# Supplementary Note: Sequence Edits in a Nanobody Against a NIPSNAP Family Protein

The surface covered by the binder has two parts. One is helical and carries Leu59, Glu60, Gln62, Gln63, Trp66, Glu67 and Ala70. The other is made of strands, with Glu4, Arg6, Val92, Thr93, Ser94, Phe96 and Met97, and ends at Asp98 in a loop. It therefore offers exposed aromatic rings, Trp66 and Phe96, bordered by polar and acidic groups. The target is a NIPSNAP family protein from the Terrabacteria group, and the sequence shown may be a single domain of it.

Structures and binding outcomes alike are computed here, not measured.

Target sequence: MLYELRVYEILPGRMPAMLARLERASEVFRQHGFDIAGVWTEVVDGNPRLIYINVYESLEAQQRQWEAFAQDPAWAAIEADSEEDGPIVAGVTSTFMDPAYFSPLK

The binder is a nanobody, numbered sequentially along the chain shown.

Starting binder sequence: QVQLVESGGGLVQPGGRLRLSCAASGFTGGFSIMQWYRQSPGTERELVAAILASGRVLDYGDSVKGRFTISRDNAKTTVYLEMNSLKPEDTATYYCSAFQGHKYYWGRGTQVTVSS

Computed backbone of the complex, before any changes:
Amino acid sequence: MLYELRVYEILPGRMPAMLARLERASEVFRQHGFDIAGVWTEVVDGNPRLIYINVYESLEAQQRQWEAFAQDPAWAAIEADSEEDGPIVAGVTSTFMDPAYFSPLK
Amino acid sequence: QVQLVESGGGLVQPGGRLRLSCAASGFTGGFSIMQWYRQSPGTERELVAAILASGRVLDYGDSVKGRFTISRDNAKTTVYLEMNSLKPEDTATYYCSAFQGHKYYWGRGTQVTVSS
């Protein structure tokens, strides 16, 4: 199993739009085989963040899923609709992690 | 604006060595994964090696384990492939690939030919 931490820096006032986008996109993610362990929000020094963890069977699966998702016109439509009033995301980081031997996810 | 440029390919005899380099530019955040793929005519691209930003090697293709070594220099945003004990079946176009955000970026490739 391969684990990915994704942290999205959200532009001020745009978290409601981000949550609406992801709610709509959840079926598209599911259709492409994404296994999302959870989705969280936080605020650090007044800056909203959205955080989620992806679980993949392999590196090959991770690459196939993202390349297919990136080309899906359903996602393109959701992305375009959600940004009608301007951008949502200022930046995204991705970190690949190993579970500790005692982790409930391994 | 993101560009991946491979170099170091060429013609080499069986048993020889090559070192491939791929320099990335156009993004300041770095890449969470950097990889080498290869493709021979009439085949699908196959993974050669993958390395994380931490320097941990994530995978090697079965046909290259023990002969090839992937490494990266984060300060230069560059990934390397040391290829030893080269065989005619290693003949392919070698592509650099990198993951950032939600997208994979690809270089144009460099040719490696192993021939007696």
């Amino acid at each position: 199993m391969l684990y990915e931490l994704r942290v999205y820096e959200i532009l001020p006032g745009r978290m409601p739009a981000m949550l609406a986008r992801l709610e709509r996109a959840s079926e598209v993610f599911r259709q492409h085989g994404f296994d999302i362990a959870g989705v969280w929000t936080e605020v650090v020094d007044g800056n909203p963040r959205l955080i989620y963890i992806n679980v993949y069977e392999s590196l090959e699966a991770q690459q196939r899923q993202w390349e297919a998702f990136a080309q899906d016109p359903a996602w393109a439509a959701i992305e375009a609709d959600s940004e009608e009033d301007g951008p949502i995301v200022a930046g995204v980081t991705s970190t690949f992690m190993d579970p500790a031997y005692f982790s409930p996810l391994k | 604006q993101v560009q991946l440029v491979e170099s170091g390919g060429g013609l080499v005899q069986p048993g020889g060595r090559l070192r491939l380099s791929c320099a990335a530019s156009g993004f300041t955040g770095g890449f969470s994964i950097m990889q080498w793929y290869r493709q021979s005519p009439g085949t699908e691209r196959e993974l050669v090696a993958a390395i994380l930003a931490s320097g941990r090697v994530l995978d090697y293709g079965d046909s290259v384990k023990g002969r090839f070594t992937i490494s990266r220099d984060n300060a230069k945003t560059t990934v390397y492939l040391e290829m030893n004990s080269l065989k005619p079946e290693d003949t392919a176009t070698y592509y650099c690939s990198a993951f950032q955000g939600h997208k994979y970026y690809w270089g144009r490739g460099t040719q490696v030919t192993v021939s007696s």

In the starting model, binder Phe99 lies against target Trp66 and Phe96, while Tyr104 covers Gln62, Gln63 and Glu67 and hydrogen-bonds to Gln62. Arg56 forms a salt bridge with Asp98, and the backbone of Gly101 hydrogen-bonds to Arg6. Each trial edits the best design so far, called the template.

## Trial 1

The edits are serine 32 to asparagine, histidine 102 to leucine and tyrosine 104 to asparagine. In the template, Ser32 touches target Ser94 and Phe96, His102 rests on Trp66, and Tyr104 spans Gln62, Gln63 and Glu67.

The binder is changed by all three edits together. What follows for binding is a large predicted impairment, and the template stays as it is.

The model settles on no reliable placement, so the new contacts cannot be read. One likely factor is the loss of the tyrosine ring, since asparagine is much smaller and not aromatic.

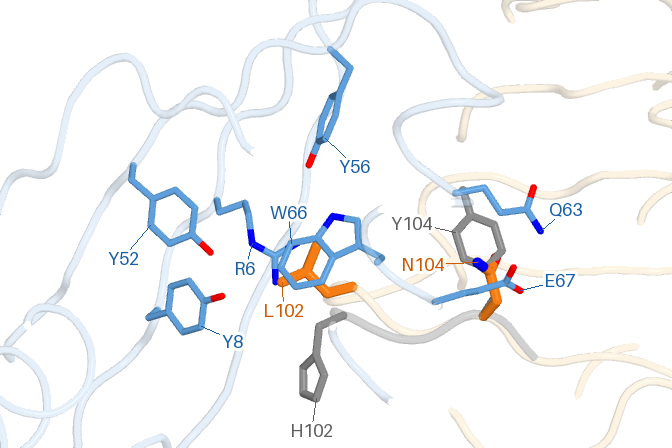
Close-up of histidine 102 to leucine and tyrosine 104 to asparagine, laid onto the earlier design's pose, with target residues including Gln63, Trp66 and Glu67; old side chains are gray, new ones orange and the target's residues blue. Dashes in these pictures mark polar contacts in a single prediction; some don't hold up in repeat predictions, and the text doesn't count them.

## Trial 2

The edits are leucine 52 to lysine and phenylalanine 99 to aspartate. Leu52 sits against target Phe96, and Phe99 lies between Trp66 and Phe96.

Applied to this binder, the pair is predicted to be strongly detrimental to binding the target. The template is kept.

Again no trustworthy pose emerges. Both edits put a charge where a greasy side chain had met aromatic rings, which probably suits this patch poorly, though the two effects cannot be separated.

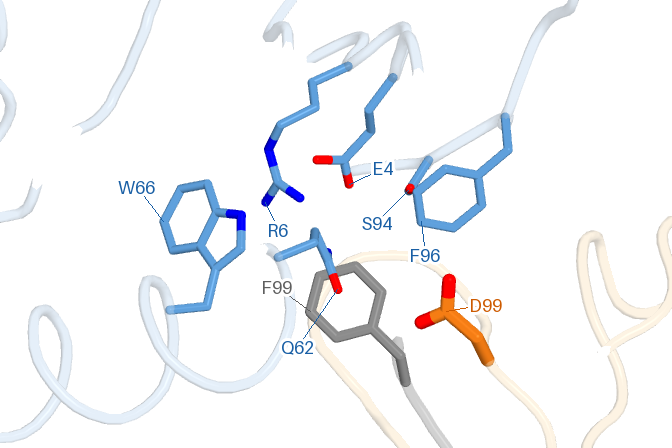
Close-up of phenylalanine 99 to aspartate, with target residues including Trp66, Ser94 and Phe96.

## Trial 3

The edits are serine 32 to aspartate and isoleucine 33 to aspartate. Ser32 touches target Ser94 and Phe96, and Ile33 rests on Phe96.

Against the target, this pair makes for a better binder, by prediction. Both aspartates are carried forward.

The new side chains do little themselves: Asp32 has no lasting contact and Asp33 only grazes Ser94 and Phe96. Elsewhere, binder Glu44 and Arg45 form salt bridges with target Arg64 and Glu67, and the Arg45 backbone hydrogen-bonds to Arg64. Hydrogen bonds from Gln35 and Tyr37 to Gln63 disappear, as does Leu58's contact with Leu59. The new charge pairs may account for the gain, but the contacts do not settle it.

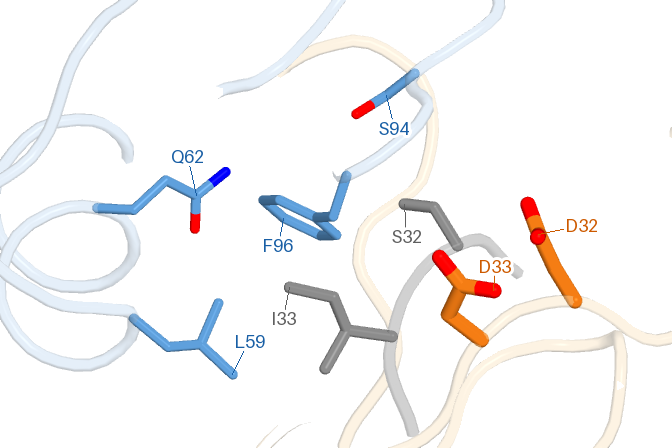
Close-up of serine 32 to aspartate and isoleucine 33 to aspartate, with target residues Leu59, Gln62, Ser94 and Phe96.

## Trial 4

The edits are arginine 56 to tyrosine and glycine 101 to lysine. Arg56 holds target Asp98 through a salt bridge, and the backbone of Gly101 hydrogen-bonds to Arg6.

Entry note: the doubly edited variant is predicted to bind the target far less tightly than the template, which remains in place.

The pose is too uncertain to show what replaces these contacts. Tyrosine has no positive charge to offer Asp98, a plausible part of the loss; the share due to lysine 101 is unknown.

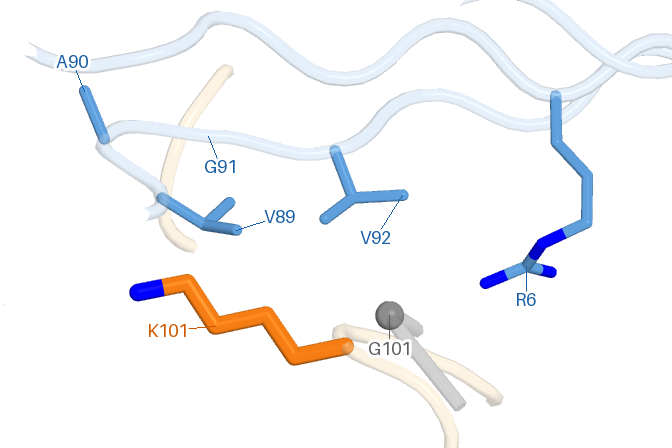
Close-up of glycine 101 to lysine, with target residues Arg6, Val89, Ala90, Gly91 and Val92.

## Trial 5

The edits are leucine 52 to isoleucine, phenylalanine 99 to tyrosine and tyrosine 104 to leucine. Leu52 meets target Phe96; Phe99 now lies on Trp66 and Ser94; Tyr104 covers Gln62, Gln63 and Glu67 and hydrogen-bonds to Gln62.

Outcome of the triple edit: it is predicted to destabilize the complex with the target severely. None of the edits is kept.

No dependable arrangement is modelled. Leucine 104 lacks both the ring and the hydroxyl of tyrosine, which may matter beside the glutamines, but the trial does not single out any one edit.

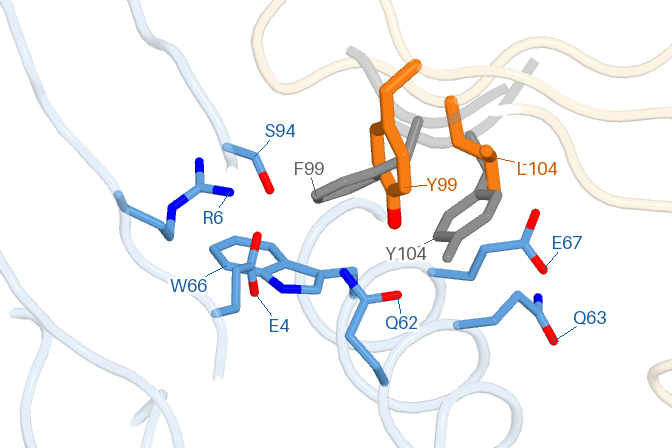
Close-up of phenylalanine 99 to tyrosine and tyrosine 104 to leucine, laid onto the earlier design's pose, with target residues including Gln62, Gln63, Trp66 and Glu67.

## Trial 6

The edits are aspartate 32 to serine and tyrosine 104 to phenylalanine. Asp32 has no steady partner in this template, while Tyr104 combines broad contact with a hydrogen bond to target Gln62.

The binder is changed by both edits at once. What follows for binding is a large predicted impairment, so the template stands.

Phe104 still covers Gln62, Gln63 and Glu67 and also reaches Trp66, but has no hydroxyl with which to bond Gln62. Ser32 remains without a contact. Leu58 regains Leu59, while the links from Glu44 and the Arg45 backbone to Arg64 vanish. These modest changes do not fully explain so large a drop.

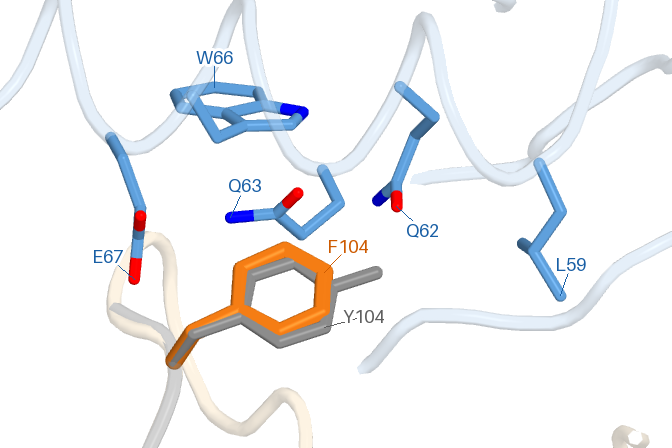
Close-up of tyrosine 104 to phenylalanine, with target residues Leu59, Gln62, Gln63, Trp66 and Glu67.

## Trial 7

The edits are alanine 50 to glycine, phenylalanine 99 to leucine and tyrosine 104 to phenylalanine. Ala50 just reaches target Leu59, Phe99 rests on Trp66 and Ser94, and Tyr104 holds Gln62, Gln63 and Glu67.

Applied to this binder, the three edits are predicted to be strongly detrimental to binding the target. The template does not change.

With no firm pose, the new contacts stay unknown. Leucine 99 gives up an aromatic ring facing Trp66, a possible contributor among three.

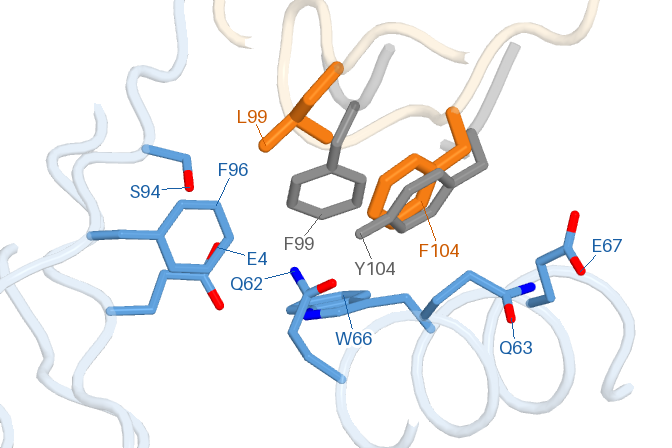
Close-up of tyrosine 104 to phenylalanine and phenylalanine 99 to leucine, laid onto the earlier design's pose, with target residues including Gln62, Trp66, Glu67 and Ser94.

## Trial 8

The edits are aspartate 33 to leucine and glutamine 100 to lysine. Asp33 only grazes target Ser94 and Phe96, and Gln100 has no steady contact.

Against the target, the two edits make for a better binder, by prediction. Both enter the template.

Leu33 now rests on Phe96, and the Lys100 side chain hydrogen-bonds to the backbone of Val92. The unedited Asp32 gains contact with Thr93 and Ser94, plus a hydrogen bond to the Ser94 backbone. Tyr37's contact with Gln63 and the links from Glu44 and the Arg45 backbone to Arg64 are lost. A greasy side chain probably suits Phe96 better than a charged one, though lysine 100 may contribute as much.

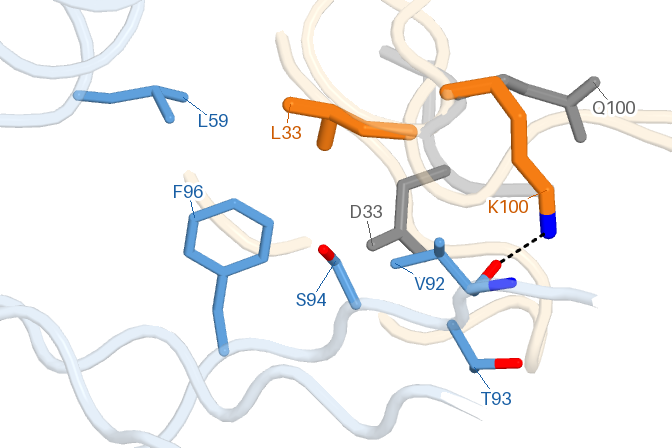
Close-up of aspartate 33 to leucine and glutamine 100 to lysine, with target residues Leu59, Val92, Thr93, Ser94 and Phe96.

## Trial 9

The edits are leucine 52 to serine, arginine 56 to phenylalanine and tyrosine 104 to serine. Leu52 touches target Phe96. Arg56 pairs with Asp98 and hydrogen-bonds to the Phe96 backbone. Tyr104 covers Gln62, Gln63, Trp66 and Glu67 and hydrogen-bonds to Gln62.

Entry note: this triple variant is predicted to bind the target far less tightly than the template, which is retained.

Ser52 and Phe56 find no stable partner, and Ser104 merely brushes Gln63. Trp106 loses its hydrogen bond to Glu67, although Phe99 gains Phe96. The likely reason is the combined loss of Arg56's charge and Tyr104's bulk.

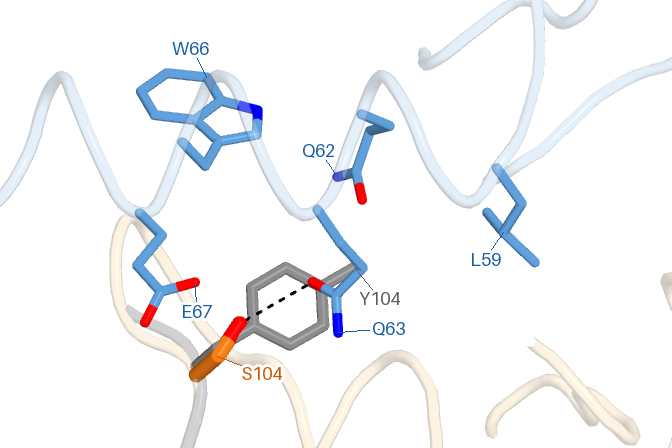
Close-up of tyrosine 104 to serine, with target residues Leu59, Gln62, Gln63, Trp66 and Glu67.

## Trial 10

The edits are leucine 52 to arginine and tyrosine 104 to histidine. Leu52 lies on target Phe96, and Tyr104 covers the helical patch from Gln62 to Glu67.

Outcome of the paired edit: it is predicted to destabilize the complex with the target by a wide margin. The template carries on unaltered.

The model gives no clear view of either new side chain. Histidine keeps a ring, but a smaller and more polar one, which may cover the patch less well; arginine 52 could equally be at fault.

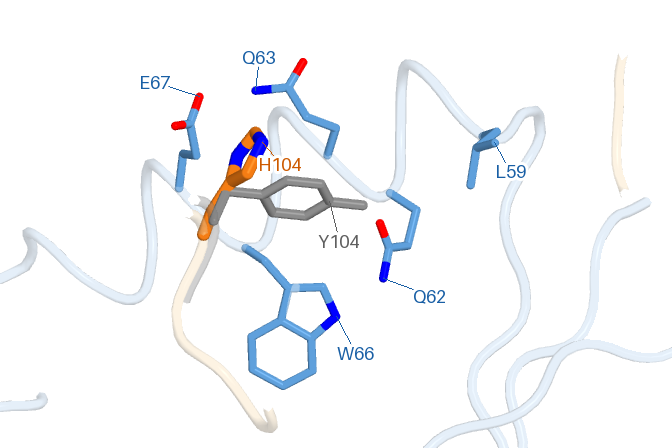
Close-up of tyrosine 104 to histidine, laid onto the earlier design's pose, with target residues Leu59, Gln62, Gln63, Trp66 and Glu67.

## Trial 11

The edits are glycine 30 to isoleucine, leucine 52 to alanine and histidine 102 to threonine. Gly30 has no steady contact, Leu52 meets target Phe96, and His102 rests on Trp66 and Ala70.

The binder is changed by these three edits. What follows for binding is a predicted enhancement, and all three are carried forward.

Ile30 and Ala52 make no lasting contact, and Thr102 keeps Trp66 but gives up Ala70. Phe99 gains Phe96, while binder Asp59 comes near Glu60, a pairing of like charges. The contacts do not explain the gain, but they suggest that Leu52's touch on Phe96 is dispensable in this setting.

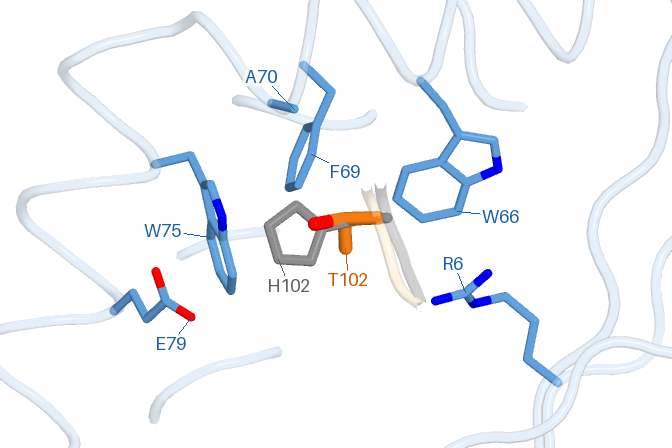
Close-up of histidine 102 to threonine, with target residues including Arg6, Trp66 and Ala70.

## Trial 12

The edits are threonine 102 to histidine and tyrosine 104 to phenylalanine. Thr102 rests on target Trp66; Tyr104 covers Gln62, Gln63, Trp66 and Glu67 and hydrogen-bonds to Gln62.

Applied to this binder, the pair is predicted to be neutral for binding the target. The template is left as it was.

His102 recovers Ala70 alongside Trp66. Phe104 keeps all of the tyrosine's packing but not its hydrogen bond, and Leu33 adds Leu59. Retaining an aromatic ring at 104 probably preserves most of what matters there, unless histidine 102 offsets a loss.

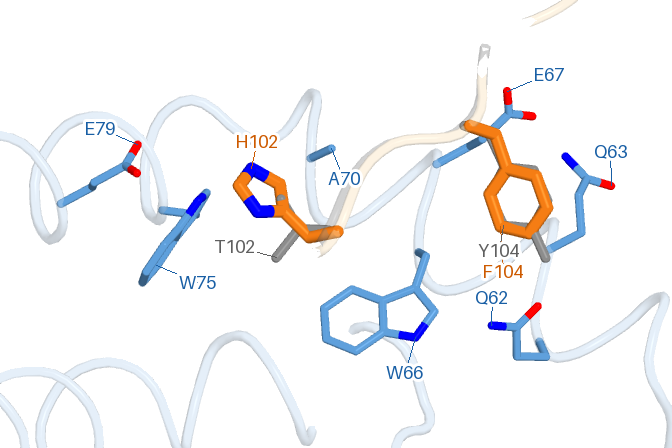
Close-up of tyrosine 104 to phenylalanine and threonine 102 to histidine, with target residues including Gln62, Gln63, Trp66 and Ala70.

## Trial 13

The edits are aspartate 32 to histidine and tyrosine 104 to asparagine. Asp32 touches target Thr93 and Ser94 and hydrogen-bonds to the Ser94 backbone, and Tyr104 spans the helical patch.

Against the target, the two edits make for a much worse binder, by prediction. Neither is retained.

The modelled pose is too unsure to interpret. Asparagine 104 again removes the aromatic ring, a probable cause, while histidine 32 also replaces a negative charge.

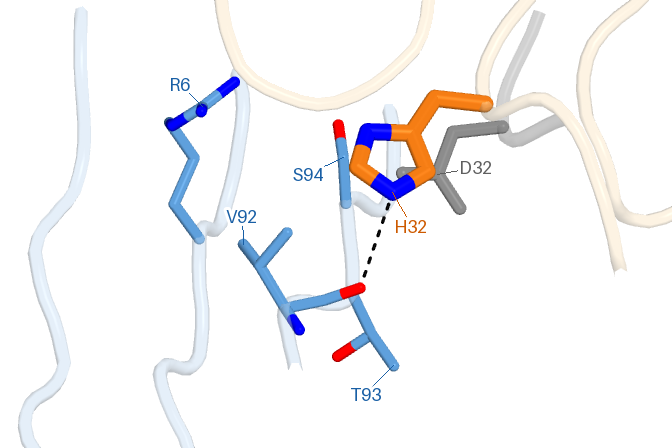
Close-up of aspartate 32 to histidine, with target residues Arg6, Val92, Thr93 and Ser94.

## Trial 14

The edits are lysine 100 to arginine, threonine 102 to glutamine and tyrosine 104 to methionine. Lys100 hydrogen-bonds to the backbone of target Val92, Thr102 rests on Trp66, and Tyr104 covers Gln62 through Glu67.

Entry note: the triple variant is predicted to bind the target far less tightly than the template, which holds its place.

Arg100 scarcely reaches Val92 and loses the hydrogen bond. Gln102 stays on Trp66, but Met104 keeps only Gln63 and Glu67. Leu33 gains Leu59, and Asp59 moves away from Glu60. Methionine is greasy but not aromatic, which may explain part of the loss.

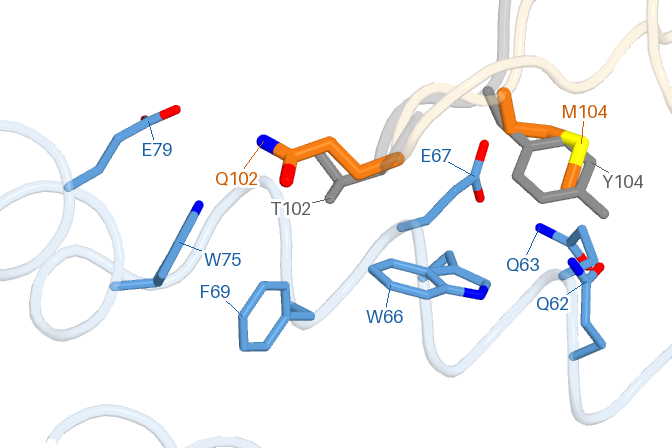
Close-up of tyrosine 104 to methionine and threonine 102 to glutamine, with target residues including Gln62, Gln63, Trp66 and Glu67.

## Trial 15

The edits are arginine 56 to tyrosine and tyrosine 104 to proline. Arg56 joins target Asp98 by a salt bridge and the Phe96 backbone by a hydrogen bond; Tyr104 holds the helical patch.

Outcome of the double edit: it is predicted to destabilize the complex with the target greatly. The template is unchanged.

Tyr56 finds no steady partner, and Pro104 has only a faint contact with Glu67. Trp106 no longer rests on Glu67. Leu33 gains Leu59, Gln35 hydrogen-bonds to Gln63, and Asp59 leaves Glu60, but these changes evidently do not compensate. The loss of a charge partner for Asp98 and of a large ring at 104 is the likely reason.

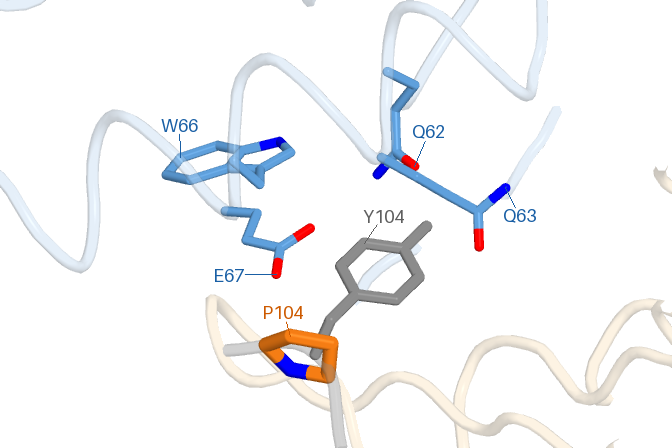
Close-up of tyrosine 104 to proline, with target residues Gln62, Gln63, Trp66 and Glu67.

## Trial 16

The edits are aspartate 32 to serine and threonine 102 to asparagine. Asp32 contacts target Thr93 and Ser94 and hydrogen-bonds to the Ser94 backbone, while Thr102 rests on Trp66.

The binder is changed by both edits. What follows for binding is a predicted impairment, clear but not drastic, and the template stays.

Ser32 keeps Ser94 but loses Thr93 and the hydrogen bond. Asn102 still rests on Trp66. The smaller, uncharged serine is the likelier source of the loss, though asparagine 102 is not excluded.

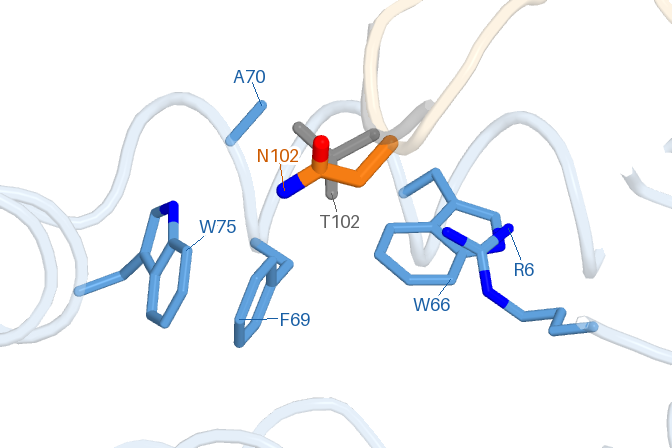
Close-up of threonine 102 to asparagine, with target residues including Arg6, Trp66 and Ala70.

## Trial 17

The edits are aspartate 32 to serine and tyrosine 104 to phenylalanine, this time in a template with Leu33, Lys100 and Thr102. Asp32 engages target Thr93 and Ser94; Tyr104 covers the helical patch and hydrogen-bonds to Gln62.

Applied to this binder, the pair is predicted to be detrimental to binding the target, by a plain margin. The template is kept.

Ser32 retains Ser94 and the hydrogen bond to its backbone but loses Thr93. Phe104 keeps the packing without the bond to Gln62, and Leu33 gains Leu59. Phenylalanine 104 was neutral beside histidine 102, so the loss of aspartate's size and charge at 32 may weigh more here; the comparison is indirect.

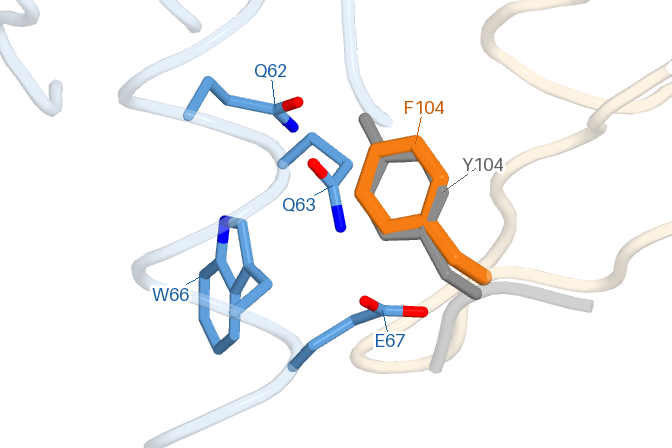
Close-up of tyrosine 104 to phenylalanine, with target residues Gln62, Gln63, Trp66 and Glu67.

## Trial 18

The edits are arginine 56 to serine, leucine 58 to methionine and phenylalanine 99 to leucine. Arg56 holds target Asp98 and the Phe96 backbone, Leu58 touches Leu59 and Phe96, and Phe99 lies against Trp66 and Phe96.

Against the target, the three edits make for a much worse binder, by prediction. None is carried forward.

Ser56 has no steady contact, Met58 keeps only Phe96, and Leu99 loses Trp66. The Leu47 backbone gains a hydrogen bond to Glu60, Thr102 gains one to Arg6, and Asp59 moves off Glu60. Serine cannot replace arginine's charge opposite Asp98, a probable contributor alongside the lost ring at 99.

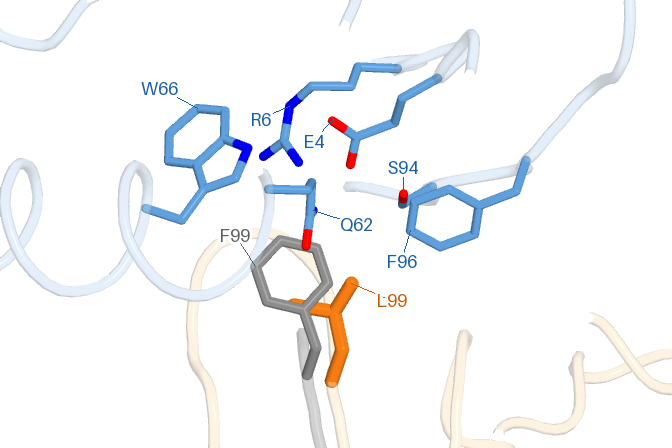
Close-up of phenylalanine 99 to leucine, with target residues including Trp66, Ser94 and Phe96.

## The best design and what this target wants

The best design is the template left by trial 11. It carries Ile30, Asp32, Leu33, Ala52, Lys100 and Thr102, and is predicted to bind far better than the start.

Final binder sequence: QVQLVESGGGLVQPGGRLRLSCAASGFTGIFDLMQWYRQSPGTERELVAAIAASGRVLDYGDSVKGRFTISRDNAKTTVYLEMNSLKPEDTATYYCSAFKGTKYYWGRGTQVTVSS

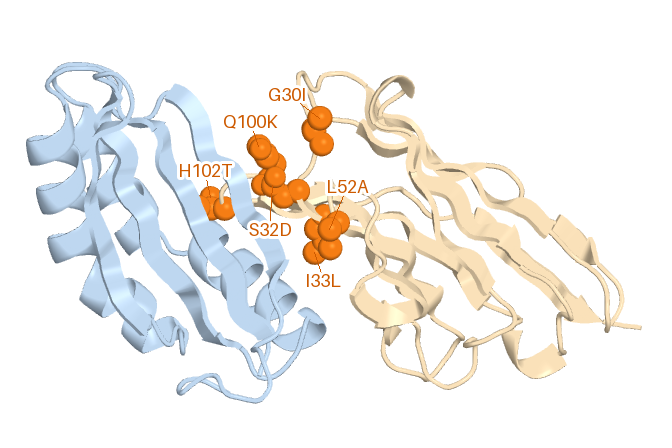
The whole final complex, with the target pale blue, the binder pale orange and the side chains that differ from the start shown as orange spheres.

The predictions favor a large aromatic side chain at 104, against target Gln62, Gln63, Trp66 and Glu67. Tyrosine is the safest choice. Phenylalanine is neutral in one pairing but appears in three losing sets, and every set with a non-aromatic residue or histidine there fares far worse. Phenylalanine at 99 suits Trp66 and Phe96; aspartate, tyrosine and leucine all appear only in losing sets.

Arginine at 56 answers Asp98 with the opposite charge, and each set replacing it with tyrosine, phenylalanine or serine loses heavily. Glycine at 101 is best left alone, on the evidence of one combined trial.

Near the strands, the predictions favor aspartate at 32, leucine at 33 and lysine at 100. Aspartate at 33 also sat in an improved design, so that site is tolerant. Threonine at 102 serves well against Trp66, and histidine is a possible alternative. Position 52 need not touch Phe96: alanine belongs to the best design, while lysine, arginine, serine and isoleucine appear only in losing sets.

The main things to avoid are losing the ring at 104 or 99 and losing the positive charge at 56. Because every trial combined edits, these remain leanings, not isolated effects.